This site on 2-amino-4-hydroxy-6-hydroxymethyldihydropteridine pyrophosphokinase from Treponema posed a problem of mixed chemistry. Nonpolar patches on a helix and on neighboring strands lay close to acidic side chains, histidines and arginines, so a binder had to cover the greasy surface while giving nearby charges suitable partners.

Target sequence: MAGEFVVLGLGSNRKNDGLDCVGLLGEAVRELSPSFSRFCCSSIYRTKPMYVEAQDDFFNMAMCGVLRERWEPLRFLGEIHRIEALLGRNRAAEIRNGPRSLDIDIEYFGGMKISEPDLTVPHPRVHERAFVLVPACEALSAFGGQDALIEEYSTFLGRIGACGVEKFMDSRDFQNLRARV

Starting binder, a 66-residue minibinder: MTKKEIKKLINEAFEDGKPKEELLKRLAKAILEARESGDKEAYIRLYYRMKQKARDVGLFVSHYFQ

Modelled complex:
Amino acid sequence: MAGEFVVLGLGSNRKNDGLDCVGLLGEAVRELSPSFSRFCCSSIYRTKPMYVEAQDDFFNMAMCGVLRERWEPLRFLGEIHRIEALLGRNRAAEIRNGPRSLDIDIEYFGGMKISEPDLTVPHPRVHERAFVLVPACEALSAFGGQDALIEEYSTFLGRIGACGVEKFMDSRDFQNLRARV
Amino acid sequence: MTKKEIKKLINEAFEDGKPKEELLKRLAKAILEARESGDKEAYIRLYYRMKQKARDVGLFVSHYFQ
């Protein structure tokens, strides 16, 4: 049976090579895609970190869609972790510029949540950040039928602004890149 | 370390911004050892807790976990 509608935020940071970050995000989407019956991805955005020590840009995107089946929340976190560990580790082949950073976060998980003193999923402040909201609004709009969520995210984005979040690779180009590998 | 002790260390490590690299490695080692004890649920909860804290300060942590 069809699972819940979800919005995932994906991020990567790597010194010196934004195109390598885009490649890693593409691999993440491919690993995630079997879990979805239908999904849409945003463009890839280059985001400037909010803290003063930052030396590298971050690359963020959103992936949203309907899961093929219902997942227990903790099991889905386990699948996310499996993908992060798989793609983030050093391989036998040398990886230029060191290990690749990848985070996949649950930004919306309709009908399911973990609400415990030491763990809250989705993260309570995910929707307060432009690097979350800008890609999420794009992906939601492309997917369609999520008017209430789009309105909520657009309202938060209007309050905080999109400063420091700039399109790096259009969603169509990203899709073409994912199809070649 | 116990699950409770690891949770406390995670919370304390991120109270004042970015932890130093050695503290991040210590946290990851402790969480990985919880995995080796066979409690997959505890491991995933601890990993996600650390990841959420790290995201709040602009850090990626998945590369500390193989």

All structures and binding effects described here were computed, not measured, and may be mistaken.

In the starting model, the binder's third helix ran along target Leu74, Leu77 and His81 and presented Lys51 and Arg55 to an acidic patch that included target Glu84 and Asp105. The loop that followed placed binder Phe60 against the target's strands. Each trial mutated the current lead, initially this design, and was compared with it.

Trial 1 changed arginine 35 to lysine, leucine 59 to lysine and phenylalanine 60 to asparagine. The predicted effect was negative. Binder positions 35 and 59 had little or no target contact before or after. Phe60, however, had covered target Gly11, Ser12, Asn13, Phe58, Ser101, Leu102 and Asp103, whereas asparagine only rested on Ser101 and hydrogen-bonded to Asp103. Lost coverage was the likeliest cause, although no mutation was isolated. The starting design remained the current lead.

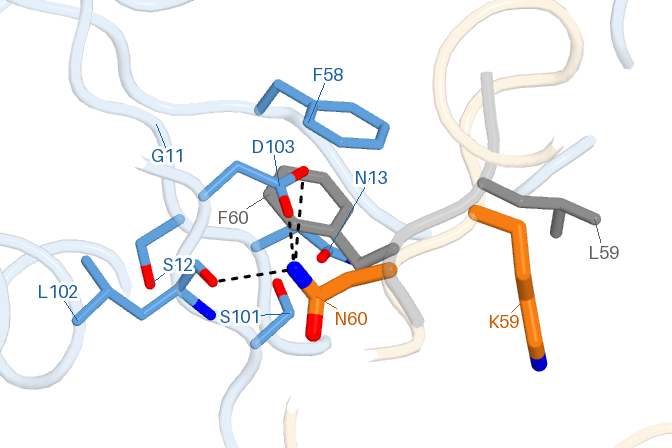
Binder phenylalanine 60 to asparagine and leucine 59 to lysine near target Phe58, Ser101 and Asp103, with old side chains in gray, new ones in orange and target residues in blue. The close-ups each come from a single predicted structure, whose polar contacts are dashed; the text counts only contacts that most of the models share.

Trial 2 changed phenylalanine 60 to methionine alone, with a positive predicted effect. Methionine kept most of the ring's footprint, lying on target Gly11, Ser12, Phe58, Ser101 and Asp103. Elsewhere, binder Tyr48 came to rest on target His81, and binder His63 gained a hydrogen bond to target Ser101. A flexible nonpolar chain may have fitted this surface more easily than a rigid ring. The variant became the current lead.

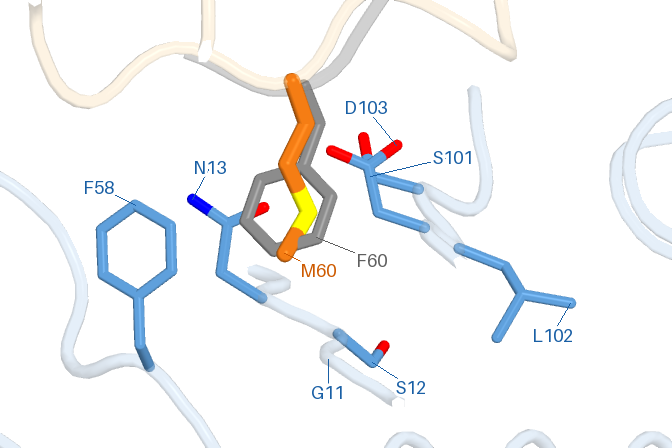
Binder phenylalanine 60 to methionine, with target Gly11, Ser12, Phe58, Ser101 and Asp103.

In trial 3, lysine 18 to proline had a strongly negative predicted effect. This binder loop residue had only grazed target Glu53 and Gln55, yet the variant could not be placed on the target with confidence. Such marginal contacts did not explain the result; proline, which restricts the backbone, may have disturbed the binder's own shape. It was discarded.

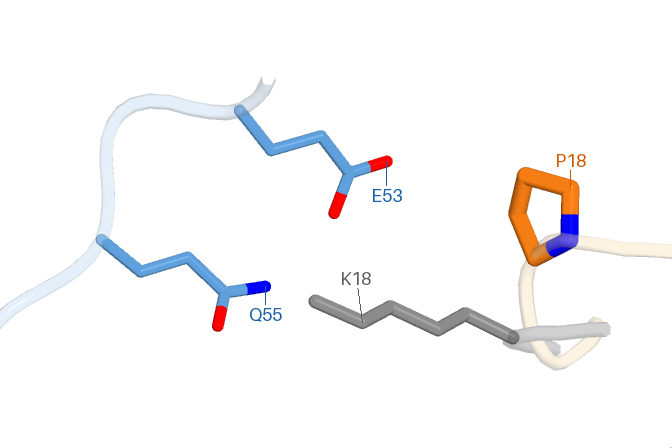
Binder lysine 18 to proline, overlaid on the earlier pose near target Glu53 and Gln55.

Trial 4 combined lysine 51 to tyrosine, glycine 58 to phenylalanine, serine 62 to lysine and histidine 63 to leucine. The predicted effect was sharply negative, and no reliable binding geometry emerged. Binder Lys51 had formed salt bridges with target Glu84 and Asp105 and a hydrogen bond to the backbone of Ile104. Binder Ser62 and His63 had hydrogen-bonded to the target's Leu102 backbone and Ser101, respectively. Removing a positive charge from the acidic patch was a plausible cause, as was crowding by larger loop residues. None of the mutations was kept.

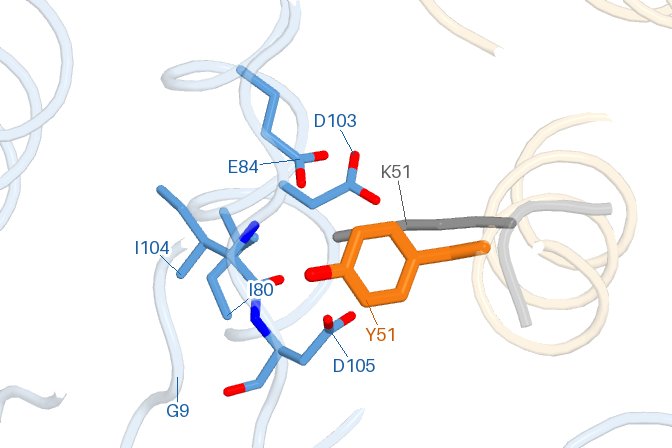
Binder lysine 51 to tyrosine, superimposed on the earlier pose beside target Glu84, Asp103, Ile104 and Asp105.

Trial 5 changed lysine 3 to valine, and the predicted effect was neutral. Neither side chain, in the binder's first helix, made lasting contact with the target, and small contact shifts along the third helix brought no net benefit. The current lead was unchanged.

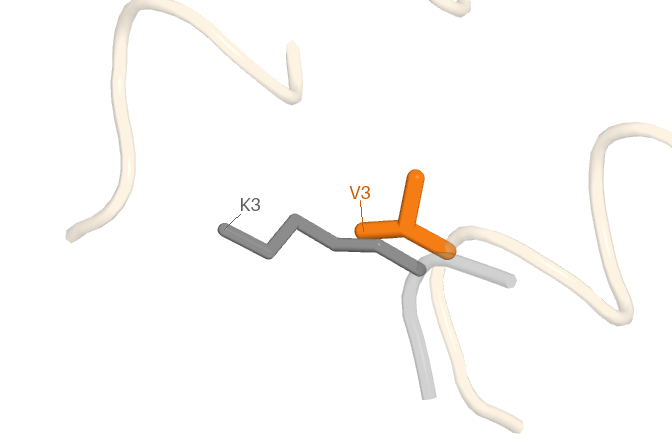
Binder lysine 3 to valine, with no target residue near enough to be drawn.

Trial 6 introduced lysine 18 to proline, tyrosine 43 to phenylalanine, tyrosine 47 to glutamate and glutamine 66 to asparagine. Together they had a large negative predicted effect, leaving the binder's placement uncertain. Both binder tyrosines had lain against target His81, and Tyr47 had hydrogen-bonded to target Glu84, which a glutamate would be expected to repel. Because Pro18 alone had already produced a similar outcome, the trial said little about the other mutations. The set was dropped.

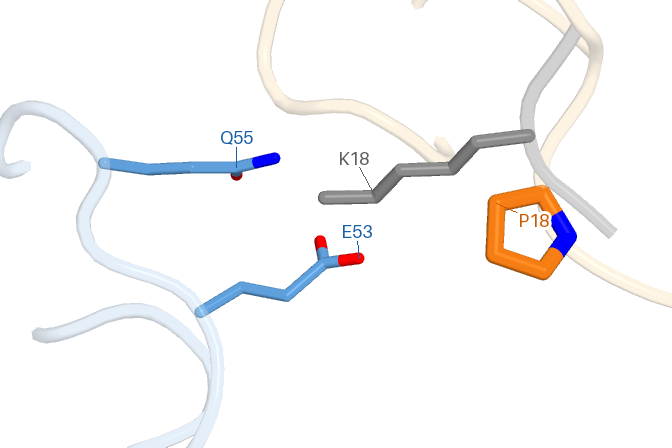
Binder lysine 18 to proline, laid onto the earlier pose with target Glu53 and Gln55.

Trial 7 changed asparagine 11 to aspartate, tyrosine 43 to phenylalanine and histidine 63 to serine. Here the predicted effect was positive. Binder position 11 stayed clear of the target. Phe43 kept its packing on target His81 but lost the tyrosine's hydrogen bond, and binder Arg35 now bonded to that histidine instead. Ser63 gave up the bond to target Ser101 and only brushed Pro99 and Arg100, while binder Arg45 gained a salt bridge with target Asp118. The lost hydrogen bonds thus seemed dispensable, though no single mutation could be credited. All three entered the current lead.

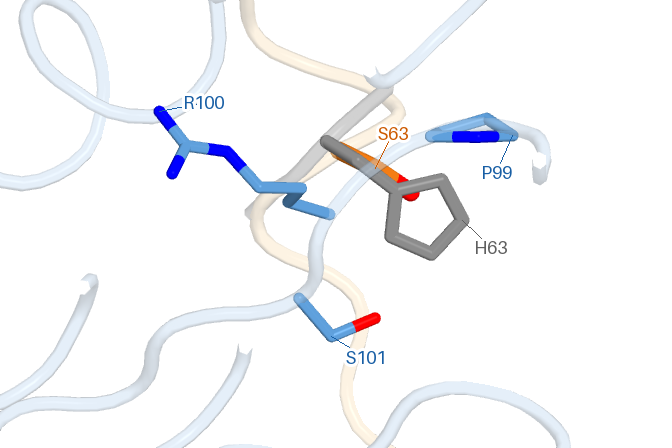
Binder histidine 63 to serine, with target Pro99, Arg100 and Ser101.

Trial 8 made four conservative mutations: lysine 7 to arginine, arginine 35 to lysine, isoleucine 44 to leucine and serine 62 to threonine. Their predicted effect was positive. Binder position 7 still lay against target Asp118, and position 35 still hydrogen-bonded to target His81. Leu44 retained target Gly78 and His81 but not Leu74 and Leu77. Thr62 kept the bond to the backbone of target Leu102 and traded packing on Glu84 for packing on Leu102, perhaps through its added methyl group. Binder Lys51 lost its salt bridge to target Asp105. The contacts offered no clear explanation for the gain, and all four mutations were carried forward.

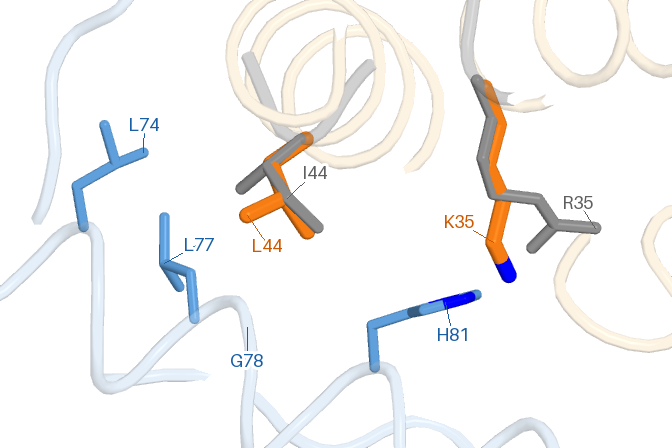
Binder isoleucine 44 to leucine and arginine 35 to lysine, with target Leu74, Leu77, Gly78 and His81.

For trial 9, which changed arginine 7 to tyrosine, tyrosine 47 to arginine and glutamine 66 to asparagine, the predicted effect was negative. Locally the new binder residues looked well matched: Tyr7 hydrogen-bonded to target Asp118, Arg47 formed a salt bridge with target Glu84, and Asn66 bonded to the backbone of target Gly88. Elsewhere some contacts were gained, but binder Arg49 and Asp56 lost hydrogen bonds to the target's Asp118 backbone and His123, respectively. The new polar pairs may not have repaid those losses or the cost of shedding water. The current lead stood.

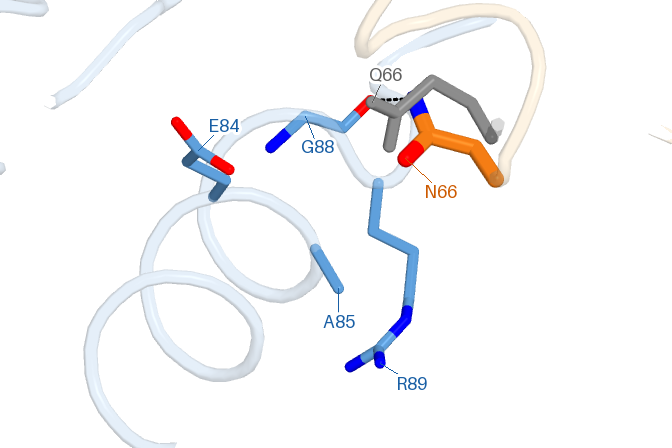
Binder glutamine 66 to asparagine, with target Glu84, Ala85, Gly88 and Arg89.

Trial 10 changed phenylalanine 43 to valine, tyrosine 47 to glutamate, lysine 51 to leucine and arginine 55 to glutamate. The predicted effect was severely negative, with no dependable model of the complex. The mutations removed the binder's rings from target His81, the charge that had paired with target Glu84 and Asp103, and the charge that had paired with target Asp105. They also directed new carboxylates toward this acidic patch, so repulsion probably compounded the losses. The variant was set aside.

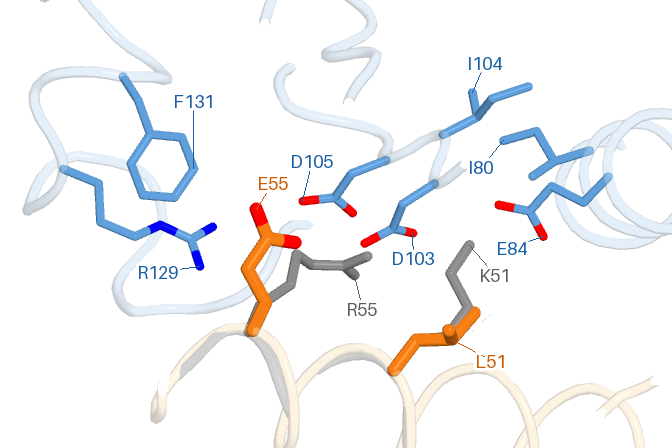
Binder arginine 55 to glutamate and lysine 51 to leucine, overlaid on the earlier pose with target Glu84, Asp103 and Asp105.

Trial 11 tested glutamine 66 to asparagine by itself and gave a neutral predicted effect. The binder's terminal residue still touched target Gly88, and added a hydrogen bond to its backbone and contact with target Arg89. Contacts at a potentially mobile chain end appeared to count for little, which pointed to position 7 or 47 as the source of the setback in trial 9. Gln66 was retained.

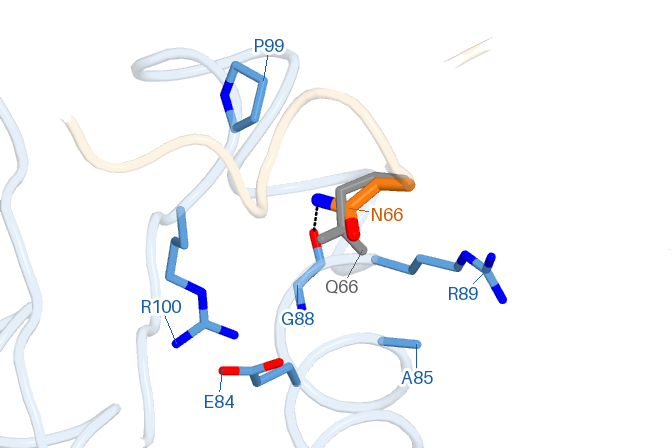
Binder glutamine 66 to asparagine, with target Gly88, Arg89, Pro99 and Arg100.

In trial 12, lysine 51 to histidine alone produced a strongly negative predicted effect. The binder's lysine had bridged target Glu84 and Asp103 and hydrogen-bonded to the backbone of target Ile104. Histidine, shorter and mostly uncharged, engaged only Asp103, and minor gains elsewhere did not compensate. This suggested that the site needed a positive charge on a long side chain, consistent with the outcomes of the sets containing tyrosine or leucine here. Lys51 stayed.

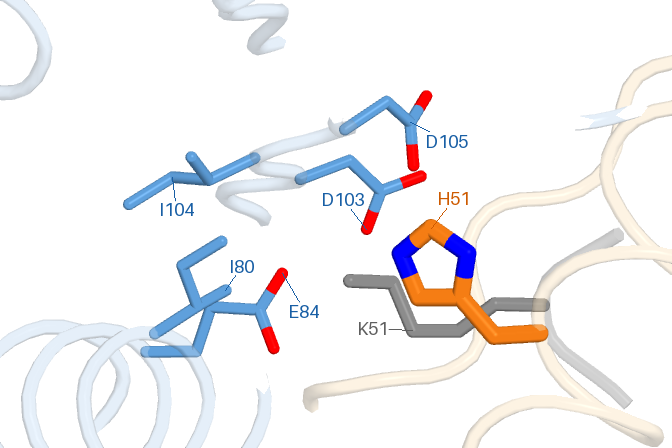
Binder lysine 51 to histidine, with target Glu84, Asp103, Ile104 and Asp105.

Trial 13 changed glutamate 41 to glutamine, leucine 44 to threonine, arginine 55 to glycine and glycine 58 to arginine. A large negative effect was predicted. Binder position 41 stayed on target Leu74, while Thr44 shifted from target Gly78 and His81 to Leu74 and Leu77. Gly55 lost the salt bridge to target Asp105 and may have loosened the helix. Arg58 paired with target Asp103 but approached the like charge of target Arg129, and binder Asp56 lost its bonds to target His123 and Arg125. The new salt bridge apparently could not replace the old network, and the current lead was kept.

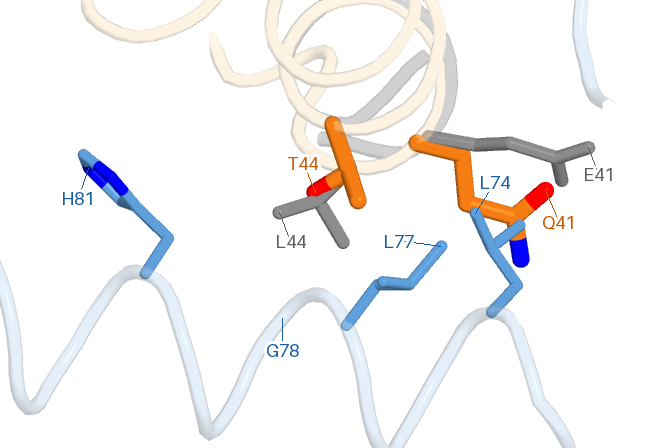
Binder leucine 44 to threonine and glutamate 41 to glutamine, with target Leu74, Leu77, Gly78 and His81.

Trial 14 combined arginine 7 to isoleucine, leucine 44 to phenylalanine and methionine 60 to glutamate, for a strongly negative predicted effect. Binder positions 7 and 44 kept their target partners. Glu60 hydrogen-bonded to target Ser101, but left Gly11, Ser12 and Asn13 uncovered and put a negative charge beside Asp103. This was the most plausible cause and echoed the asparagine in trial 1, although neither polar residue was tested alone. The mutations were not adopted.

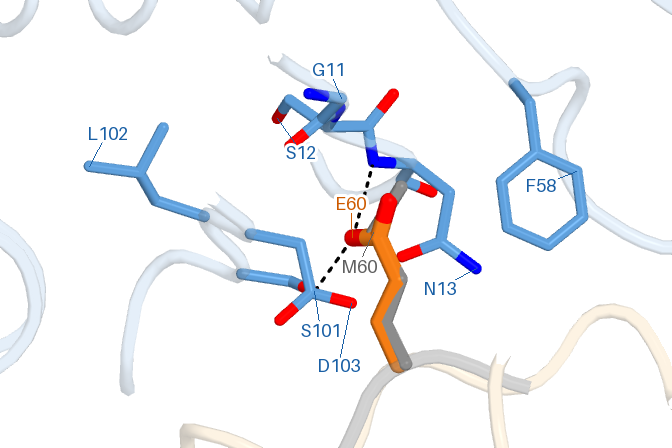
Binder methionine 60 to glutamate, with target Gly11, Ser12, Asn13, Phe58, Ser101 and Asp103.

Trial 15 changed lysine 35 to asparagine, leucine 44 to asparagine and aspartate 56 to glutamine. The predicted effect was heavily negative. Binder Asn35 no longer reached target His81. Asn44 hydrogen-bonded to that histidine but lost target Gly78, and binder Phe43 also lost its packing on His81. Gln56 merely rested on target Arg125, without the aspartate's salt bridge or its hydrogen bond to target His123. Weaker packing and the lost charge pair could both have contributed, despite new polar contacts from binder Arg7 and Tyr48. The current lead was unchanged.

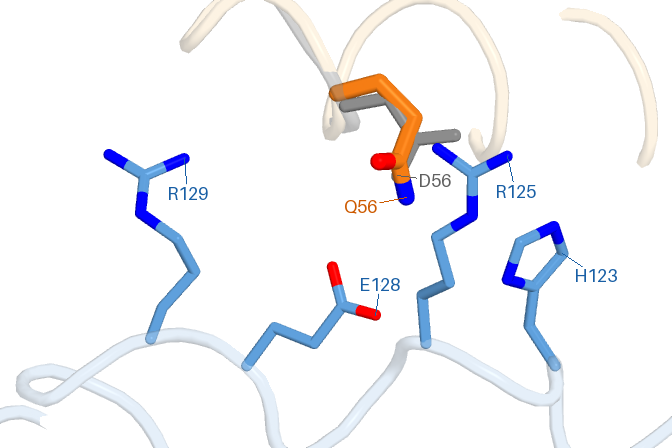
Binder aspartate 56 to glutamine, with target His123, Arg125, Glu128 and Arg129.

The best design overall was therefore that of trial 8, which carried the mutations of trials 2, 7 and 8. Its predicted binding was far better than that of the start, and its interface was modelled with confidence.

Final binder sequence: MTKKEIRKLIDEAFEDGKPKEELLKRLAKAILEAKESGDKEAFLRLYYRMKQKARDVGLMVTSYFQ

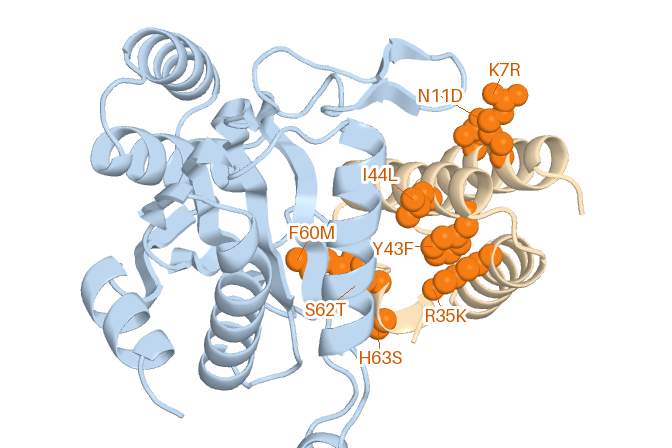
The whole final complex, with the target in pale blue, the binder in pale orange and side chains that differ from the start as orange spheres.

The predictions favored a binder whose third helix matched the target's charges. The clearest requirement was lysine at binder position 51, reaching target Glu84, Asp103 and the Ile104 backbone. Combined mutations gave less direct support for binder Arg55 opposite target Asp105 and binder Asp56 opposite target His123 and Arg125. Around target His81, the favored design placed aromatic rings at positions 43 and 47 and leucine at 44, while binder Arg45, Tyr48, Arg49 and Gln52 extended the interface toward target residues 116 to 123. In the following binder loop, the predictions preferred flexible, nonpolar methionine at 60, with a small hydroxyl-bearing residue at 62 bonded to the target's Leu102 backbone.

The predictions disfavored proline at binder position 18 and loss of the charge at 51 and, less certainly, acidic residues facing the target's carboxylates and polar replacements at 44 or 60. Additional hydrogen bonds did not by themselves improve predicted binding.